The target is a PsbP C-terminal domain-containing protein from Bacteroidota.

Target sequence: MKKLTGLIKNNRFLTIICLSIVLMSFDTELKERKVLNGKLSLLLPSSFTLMDNATLLVKYPNVGNRPNEVYTNAIGSVNVAFNHTPNALKESELPQVKEAIKAQLSGTKGVSIINTSETQINNSNYVTVEFISKAIDTEIYNKMFITVLDGKLLLGTFNCKKGDLDEWKSISVKIVNSIKK

Starting minibinder sequence: QSFEFFLEFFENMTPDEFEEFQKEFQELFEKASEDYGGPDGLLSFLLFLVLMMILNQRFYVPPDE

Predicted starting complex, target first:
Amino acid sequence: MKKLTGLIKNNRFLTIICLSIVLMSFDTELKERKVLNGKLSLLLPSSFTLMDNATLLVKYPNVGNRPNEVYTNAIGSVNVAFNHTPNALKESELPQVKEAIKAQLSGTKGVSIINTSETQINNSNYVTVEFISKAIDTEIYNKMFITVLDGKLLLGTFNCKKGDLDEWKSISVKIVNSIKK
Amino acid sequence: QSFEFFLEFFENMTPDEFEEFQKEFQELFEKASEDYGGPDGLLSFLLFLVLMMILNQRFYVPPDE
């Protein structure tokens, strides 16, 4: 009796596992996007769209820090933002950029640094910074990537809720490692 | 302007004070944007961007609450 029930249970369990695998394979599809008028390409989730201007103004009301472009999921909870500013930057200055950001974040309440690094992504030098920032009723995971683009500062950011990191951490790595100038 | 002073100023800011700062900053930014043009201006501007991103995350209220 228990052996037969176990066999029936195992068949249903196998069906649930197969259905779960099928559902997981539809969760996130990455495709190549050209951003900043073609100045960069990277992989982004196929469901992400360019944030419209009205939403951009509401979410980033200050012109001084408003990204040029933000790509986001349907509910605005996962974002990839690009600030390409007129400030001149040389690759030789990136180590000082890393140390300045590290010092700022270390002194900022509600911020916990996970990692700071200098790295190469597709033959270009970057500063990458990961940190957790406190928000209303949640914590936000941030992955910043900073480089020179057309002799000027490019600040890119990926963010999501910390509670969503099990889903988004590996995707964020794929996104950032796919960047090509 | 001192980076350390910016940190202390913003770390104790309330949501209402941040909203007022955003309104006043829009006007000040338009008038003072040339001050970020020097060699030291890059780091100051970058650190300002990062700070404002953190503050936006801290005070953002989703519209569909």

All structures and binding effects here are model predictions, and experiments might show something different.

## Variant 1

Gln26Phe + Phe45Gln + Leu47His + Phe48Asn altered binder helices 2 and 3. On the target, Gln26 had hydrogen-bonded to the Val63 backbone, Phe45 had rested on Thr85 and Asn87, Leu47 had contacted Ala100, Ile101 and Gln104, and Phe48 had grazed Gly64. The variant was predicted to bind worse, with no reliable placement. Making helix 3 so much more polar may have been responsible.

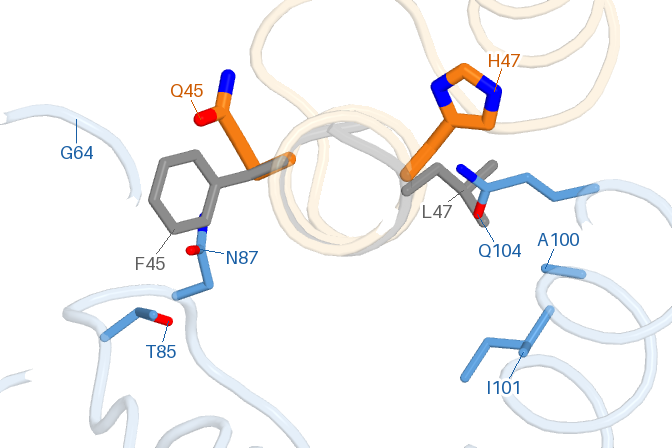
Leu47His and Phe45Gln near target Thr85, Asn87, Ala100, Ile101 and Gln104, with old side chains gray, new ones orange and target residues blue. These views use one predicted model apiece and draw its polar contacts as dashes; the text follows the consensus of the predictions, so the two can differ.

## Variant 2

In Glu11Asn + Gln26Glu + Phe48Ile + Met52Phe, the new sites were Glu11, in helix 1, bonded to the target's Lys109 backbone, and Met52, against its Asn62 and Asn65. Predicted binding stayed about level. Asn11 added a hydrogen bond to the target's Gly107 backbone while Glu26 lost the one to Val63, so the effects may have cancelled.

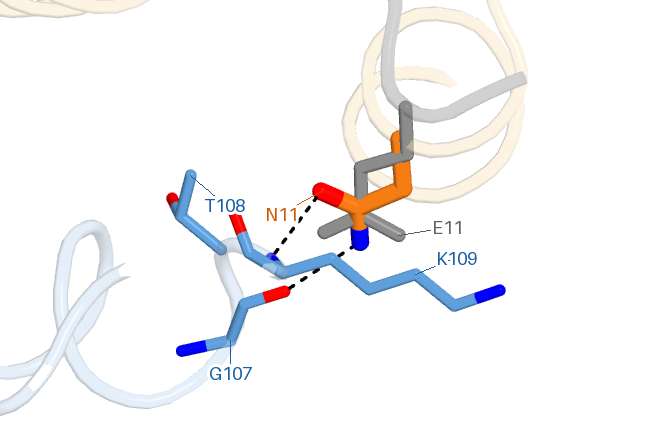
Glu11Asn beside target Gly107, Thr108 and Lys109.

## Variant 3

Gln26Val + Leu47Arg replaced the binder's partners for target Val63 and for Ala100, Ile101 and Gln104. The model predicted much the same binding. Val26 made no lasting contact, but Arg47 still lay against Ala100 and Gln104, perhaps because arginine's long stem can partly substitute for leucine.

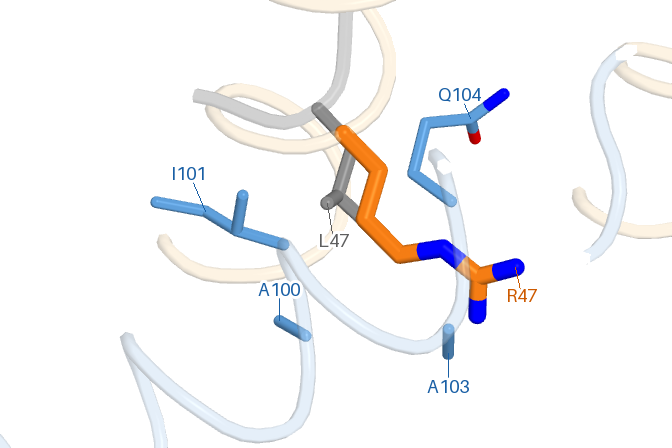
Leu47Arg near target Ala100, Ile101 and Gln104.

## Variant 4

Gln26Asp shortened the helix 2 side chain that reached the target's Val63 backbone and gave it a negative charge. This variant was predicted to bind better and became the current lead. Asp26 hydrogen-bonded to target Asn62 instead. A short carboxylate probably suited this loop's geometry, since the longer glutamate in variant 2 had formed no such bond.

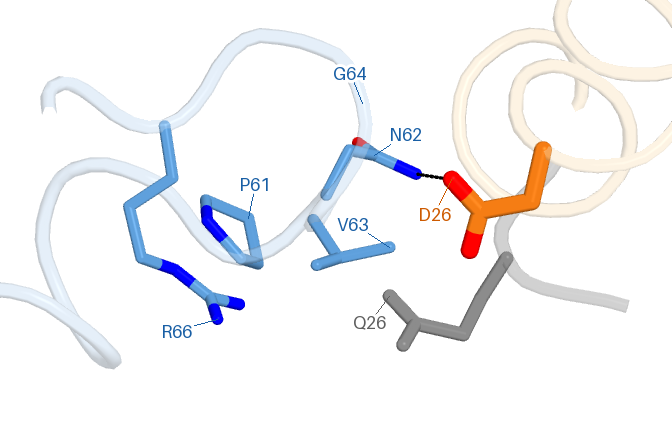
Gln26Asp beside the target loop containing Asn62, Val63 and Gly64.

## Variant 5

Phe3Leu + Phe25Leu removed rings that had brushed target Gln104 and covered Asn62, Gly64 and Asn65, respectively. Little changed in predicted binding, and the current lead stood. Leu3 had no stable partner and Leu25 only skimmed Asn62, suggesting that neither ring was essential.

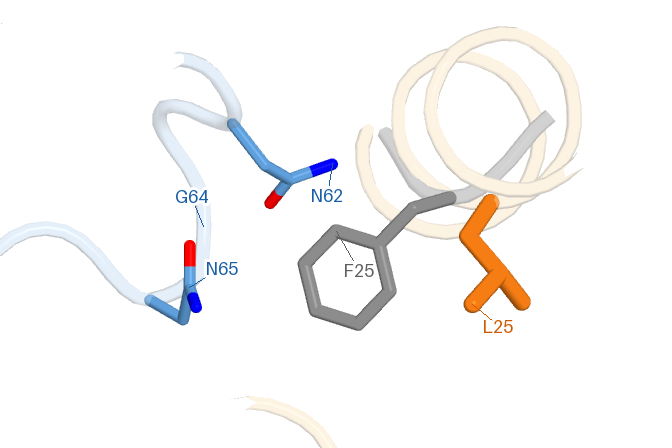
Phe25Leu near target Asn62, Gly64 and Asn65.

## Variant 6

Phe29Met + Leu42Gln changed a helix 2 residue on target Gly64 and a helix 3 residue against Asn87, Leu89 and Leu153. Better binding was predicted, and both changes were carried forward. Met29 stayed on Gly64, while Gln42 hydrogen-bonded to the target's Ala88 backbone. Binder Asp26 also gained a bond to the Gly64 backbone, and Leu7 settled on target Gln104. The smaller methionine may have let the loop sit closer, though neither change was tested alone.

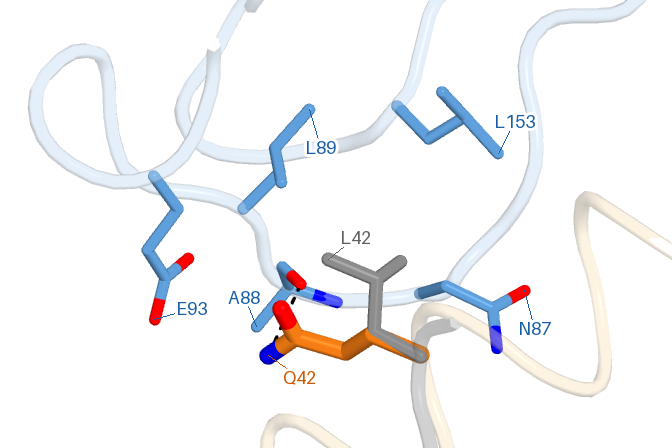
Leu42Gln among target Asn87, Ala88, Leu89 and Leu153.

## Variant 7

Leu7Glu + Leu47Met + Leu51Ala + Gln57Lys replaced three leucines around target Gln104, along with a glutamine hydrogen-bonded to target Ser133 and Asn142. The result was predicted to bind far worse than the current lead, and no dependable complex emerged. Plausible causes included thinner nonpolar cover over Gln104 and lysine's inability to accept hydrogen bonds as glutamine does.

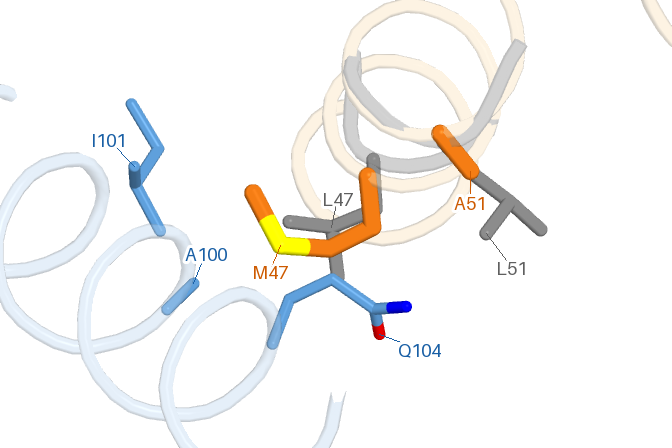
Leu47Met and Leu51Ala near target Ala100, Ile101 and Gln104.

## Variant 8

Leu47Val + Ile54Leu varied the helix 3 residues facing the target's Ala100, Ile101 and Gln104 and its Thr108, Val111 and Phe131. The pair left predicted binding roughly unchanged. Val47 retained only Gln104, and Leu54 kept Val111 and Phe131, which may have been the contacts that mattered more.

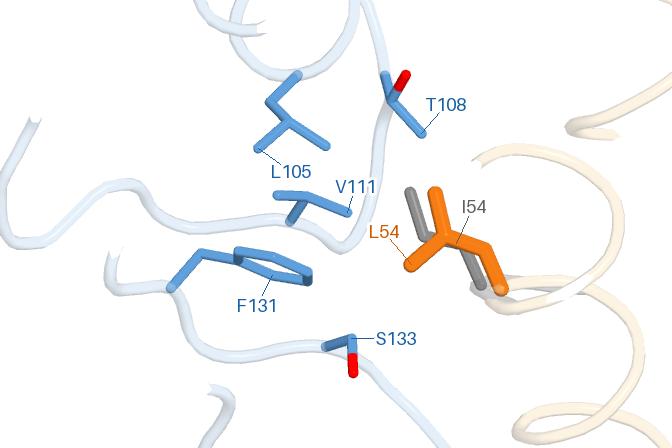
Ile54Leu near target Thr108, Val111 and Phe131.

## Variant 9

With Glu11Met + Ile54Val, the binder exchanged a glutamate lying on target Lys109 and the isoleucine on Thr108, Val111 and Phe131. Binding was predicted to be comparable to the current lead's. Met11 made only glancing contact, while Val54 held Val111 and Phe131. That patch seemed to accept aliphatic side chains of differing shape.

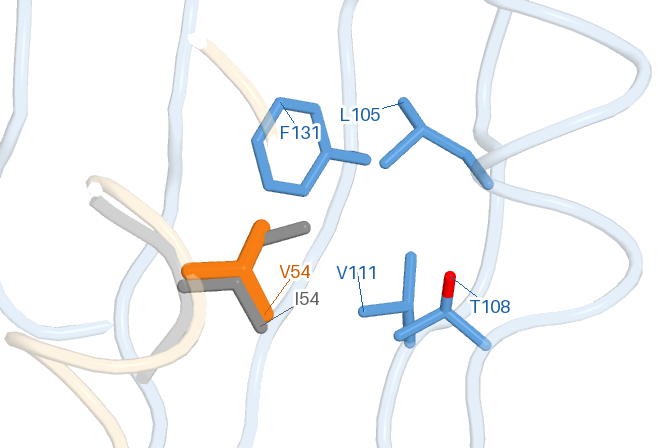
Ile54Val beside target Thr108, Val111 and Phe131.

## Variant 10

Glu11Gln + Gln42Val revisited the residue on target Lys109 and the one bonded to the Ala88 backbone. Predicted to bind better, this variant took over as the current lead. Gln11 hydrogen-bonded to the target's Gly107 and Lys109 backbone, and Val42 restored packing on Asn87, Leu89 and Leu153. An amide can donate to backbone carbonyls, and valine suits neighboring leucines. Either could have helped, although Asn11 had made similar bonds in variant 2 without a net gain.

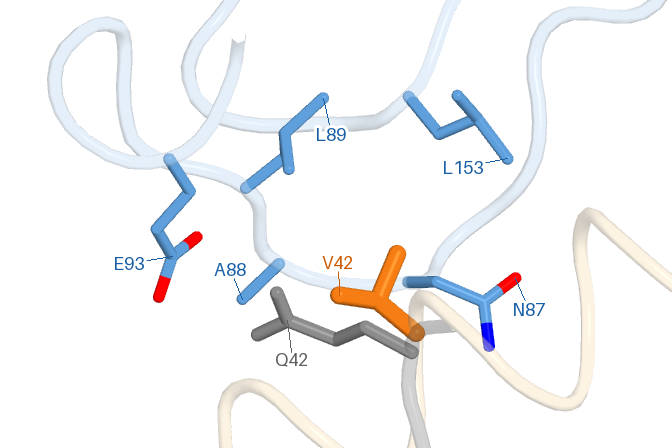
Gln42Val among target Asn87, Ala88, Leu89 and Leu153.

## Variant 11

Next came Phe6Tyr + Leu43Ile + Phe45Val + Met53His. Phe6 had no regular target partner, while Leu43 had touched target Gln96 and Val97, Phe45 had covered Thr85 and Asn87, and Met53 had met Phe131, Met144 and Thr157. The combination was predicted to bind better, and all four changes entered the current lead.

His53 hydrogen-bonded to target Asn142 while still resting on Met144 and Thr157. Tyr6 remained out of contact, Ile43 kept the same partners, and Val45 retained Asn87. Histidine's fit to a partly polar surface was a plausible but unisolated source of the gain.

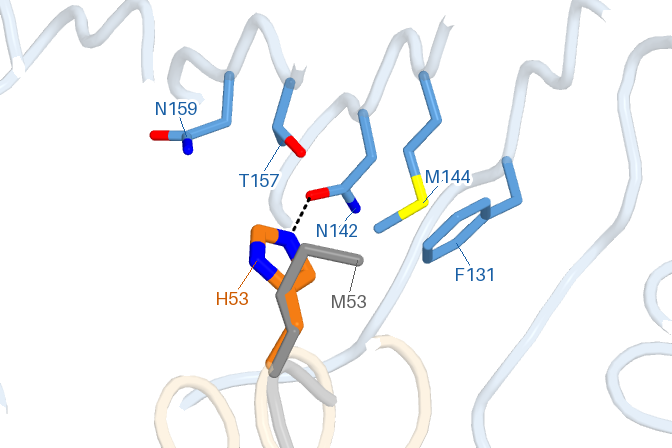
Met53His near target Phe131, Asn142, Met144 and Thr157.

## Variant 12

Asp26Tyr + Val45Thr + Leu46Val + Gln57Phe reached across the interface. On the target, Asp26 had bonded to Asn62, Val63 and Gly64, Val45 had touched Asn87, Leu46 had nestled among Val97, Ile101, Ile146, Leu153 and Leu155, and Gln57 had bonded to Ser133 and Asn142. Far worse binding was predicted. Both aromatic replacements lost those hydrogen bonds, and the shorter Val46 no longer reached Ile146 or Leu155. These losses probably outweighed a new bond from Thr45 to Asn87.

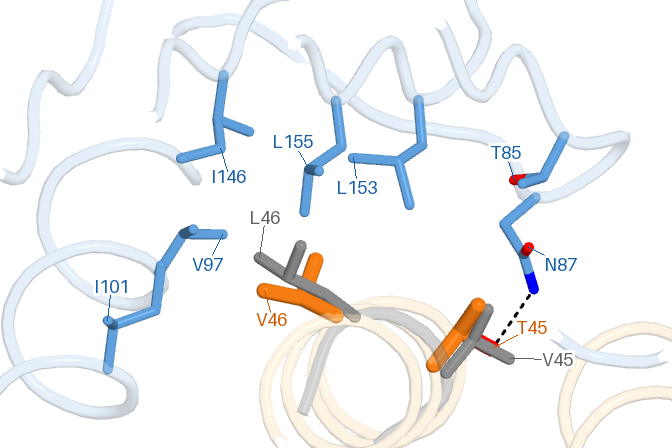
Leu46Val and Val45Thr near target Asn87, Val97, Ile101, Ile146, Leu153 and Leu155.

## Variant 13

Pro63Lys changed a residue in the binder's C-terminal tail that had no persistent target contact. It made no appreciable difference to predicted binding. The lysine found no partner either, so the position probably lay outside the interface.

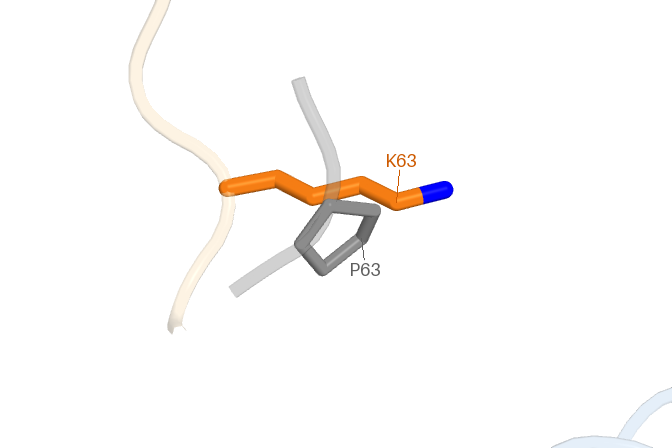
Pro63Lys, with no target residue close enough to be drawn.

## Variant 14

Phe3Arg + Ile43Phe + Val45Trp + Val50Ile put a charge in helix 1 and more bulk in helix 3. On the target, Phe3 had touched Gln104, Ile43 had met Gln96 and Val97, Val45 had met Asn87, and Val50 had sat against Gln104 and Met144. This design was predicted to bind far worse. Phe43 and Trp45 touched more target residues, but the binder moved, breaking the bond from its Gln11 to target Gly107. The larger side chains may have forced helix 3 out of position.

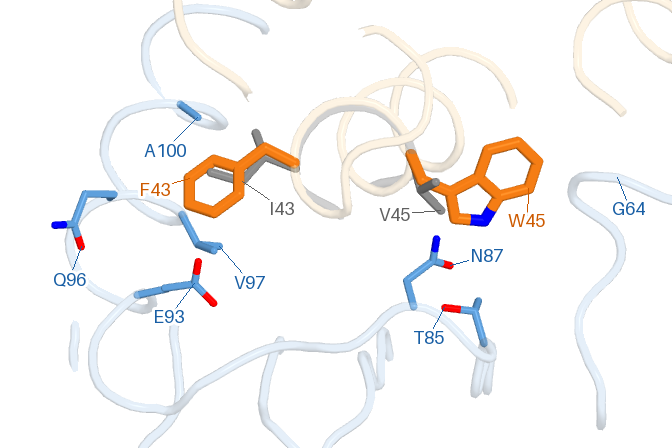
Ile43Phe and Val45Trp near target Thr85, Asn87, Glu93, Gln96, Val97 and Ala100.

## Variant 15

Phe48Ile + Asn56Tyr altered the margins of helix 3, where Phe48 had no consistent contact and Asn56 had just reached target Asn65. The prediction was for worse binding, so neither change was kept. Tyr56 lay against target Lys59 and bonded to its backbone, but binder Asp26 lost its bond to Asn62. That trade may have been unfavorable, since Ile48 had been tolerated in variant 2.

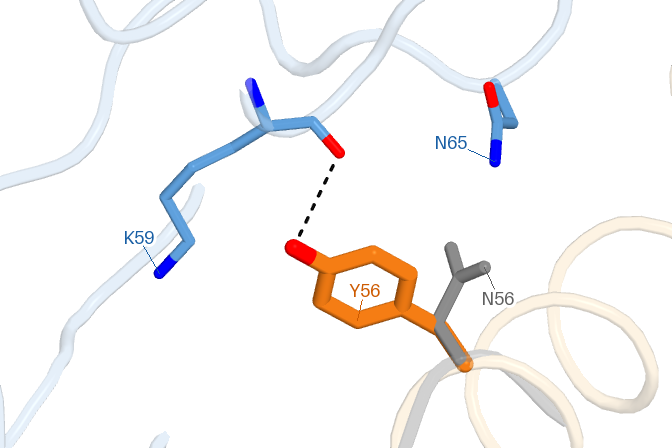
Asn56Tyr near target Lys59 and Asn65.

## Variant 16

Leu7Asp + Val45Thr + Val50Ile + Met52Gln replaced nonpolar residues that had touched, in turn, the target's Gln104, its Asn87, its Gln104 and Met144, and its Asn65. Against the current lead, it was predicted to bind far worse. Thr45 and Gln52 hydrogen-bonded to Asn87 and Asn65, but Asp7 lost contact and the binder slid from its position. Ile50 had also accompanied the displacement in variant 14, making crowding there a suspect.

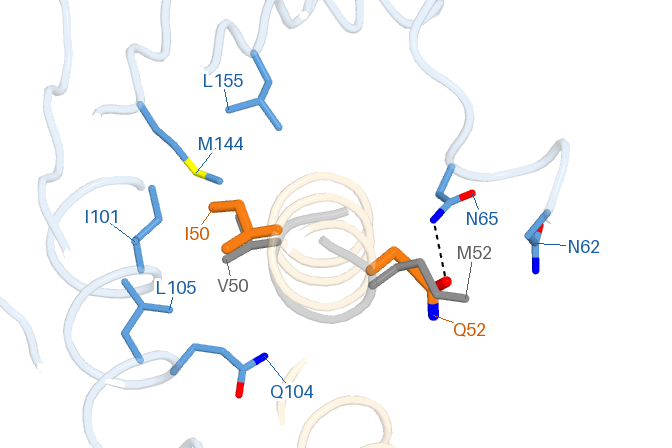
Val50Ile and Met52Gln near target Asn65, Ile101, Gln104, Met144 and Leu155.

## The final design

Variant 11 was the best overall. It had a confidently modelled interface and was predicted to bind far better than the start, carrying Phe6Tyr + Glu11Gln + Gln26Asp + Phe29Met + Leu42Val + Leu43Ile + Phe45Val + Met53His.

Final sequence: QSFEFYLEFFQNMTPDEFEEFQKEFDELMEKASEDYGGPDGVISVLLFLVLMHILNQRFYVPPDE

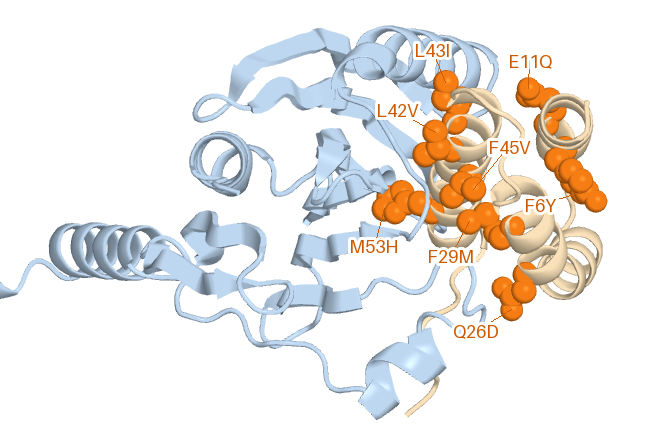
The whole final complex, with the target pale blue, the binder pale orange and side chains that differ from the start as orange spheres.

## What the predictions favor

The predictions favored modest aliphatic side chains along binder helix 3. Leu46 reached into the target's hydrophobic patch around Ile101 and Leu153, flanked by Val42, Ile43, Val45, Leu49 and Val50. Position 54 accepted isoleucine, leucine or valine against target Val111 and Phe131, and position 47 tolerated valine or arginine in place of leucine.

Around this core, the favored design placed polar groups opposite specific partners: Asp26 at the target's Asn62 loop, Gln11 at its Gly107 and Lys109 backbone, His53 at Asn142, and Gln57 at Ser133 and Asn142. Only Asp26 was shown to improve predicted binding on its own.

The predictions argued against added bulk at binder positions 43 and 50, tryptophan or polar residues at 45, a shorter side chain at 46, acids at 7, aromatics at 26 and replacing Gln57. Each warning came from combined changes, so individual blame remained uncertain. New contacts did not improve predicted binding when the binder also shifted or lost its established hydrogen bonds.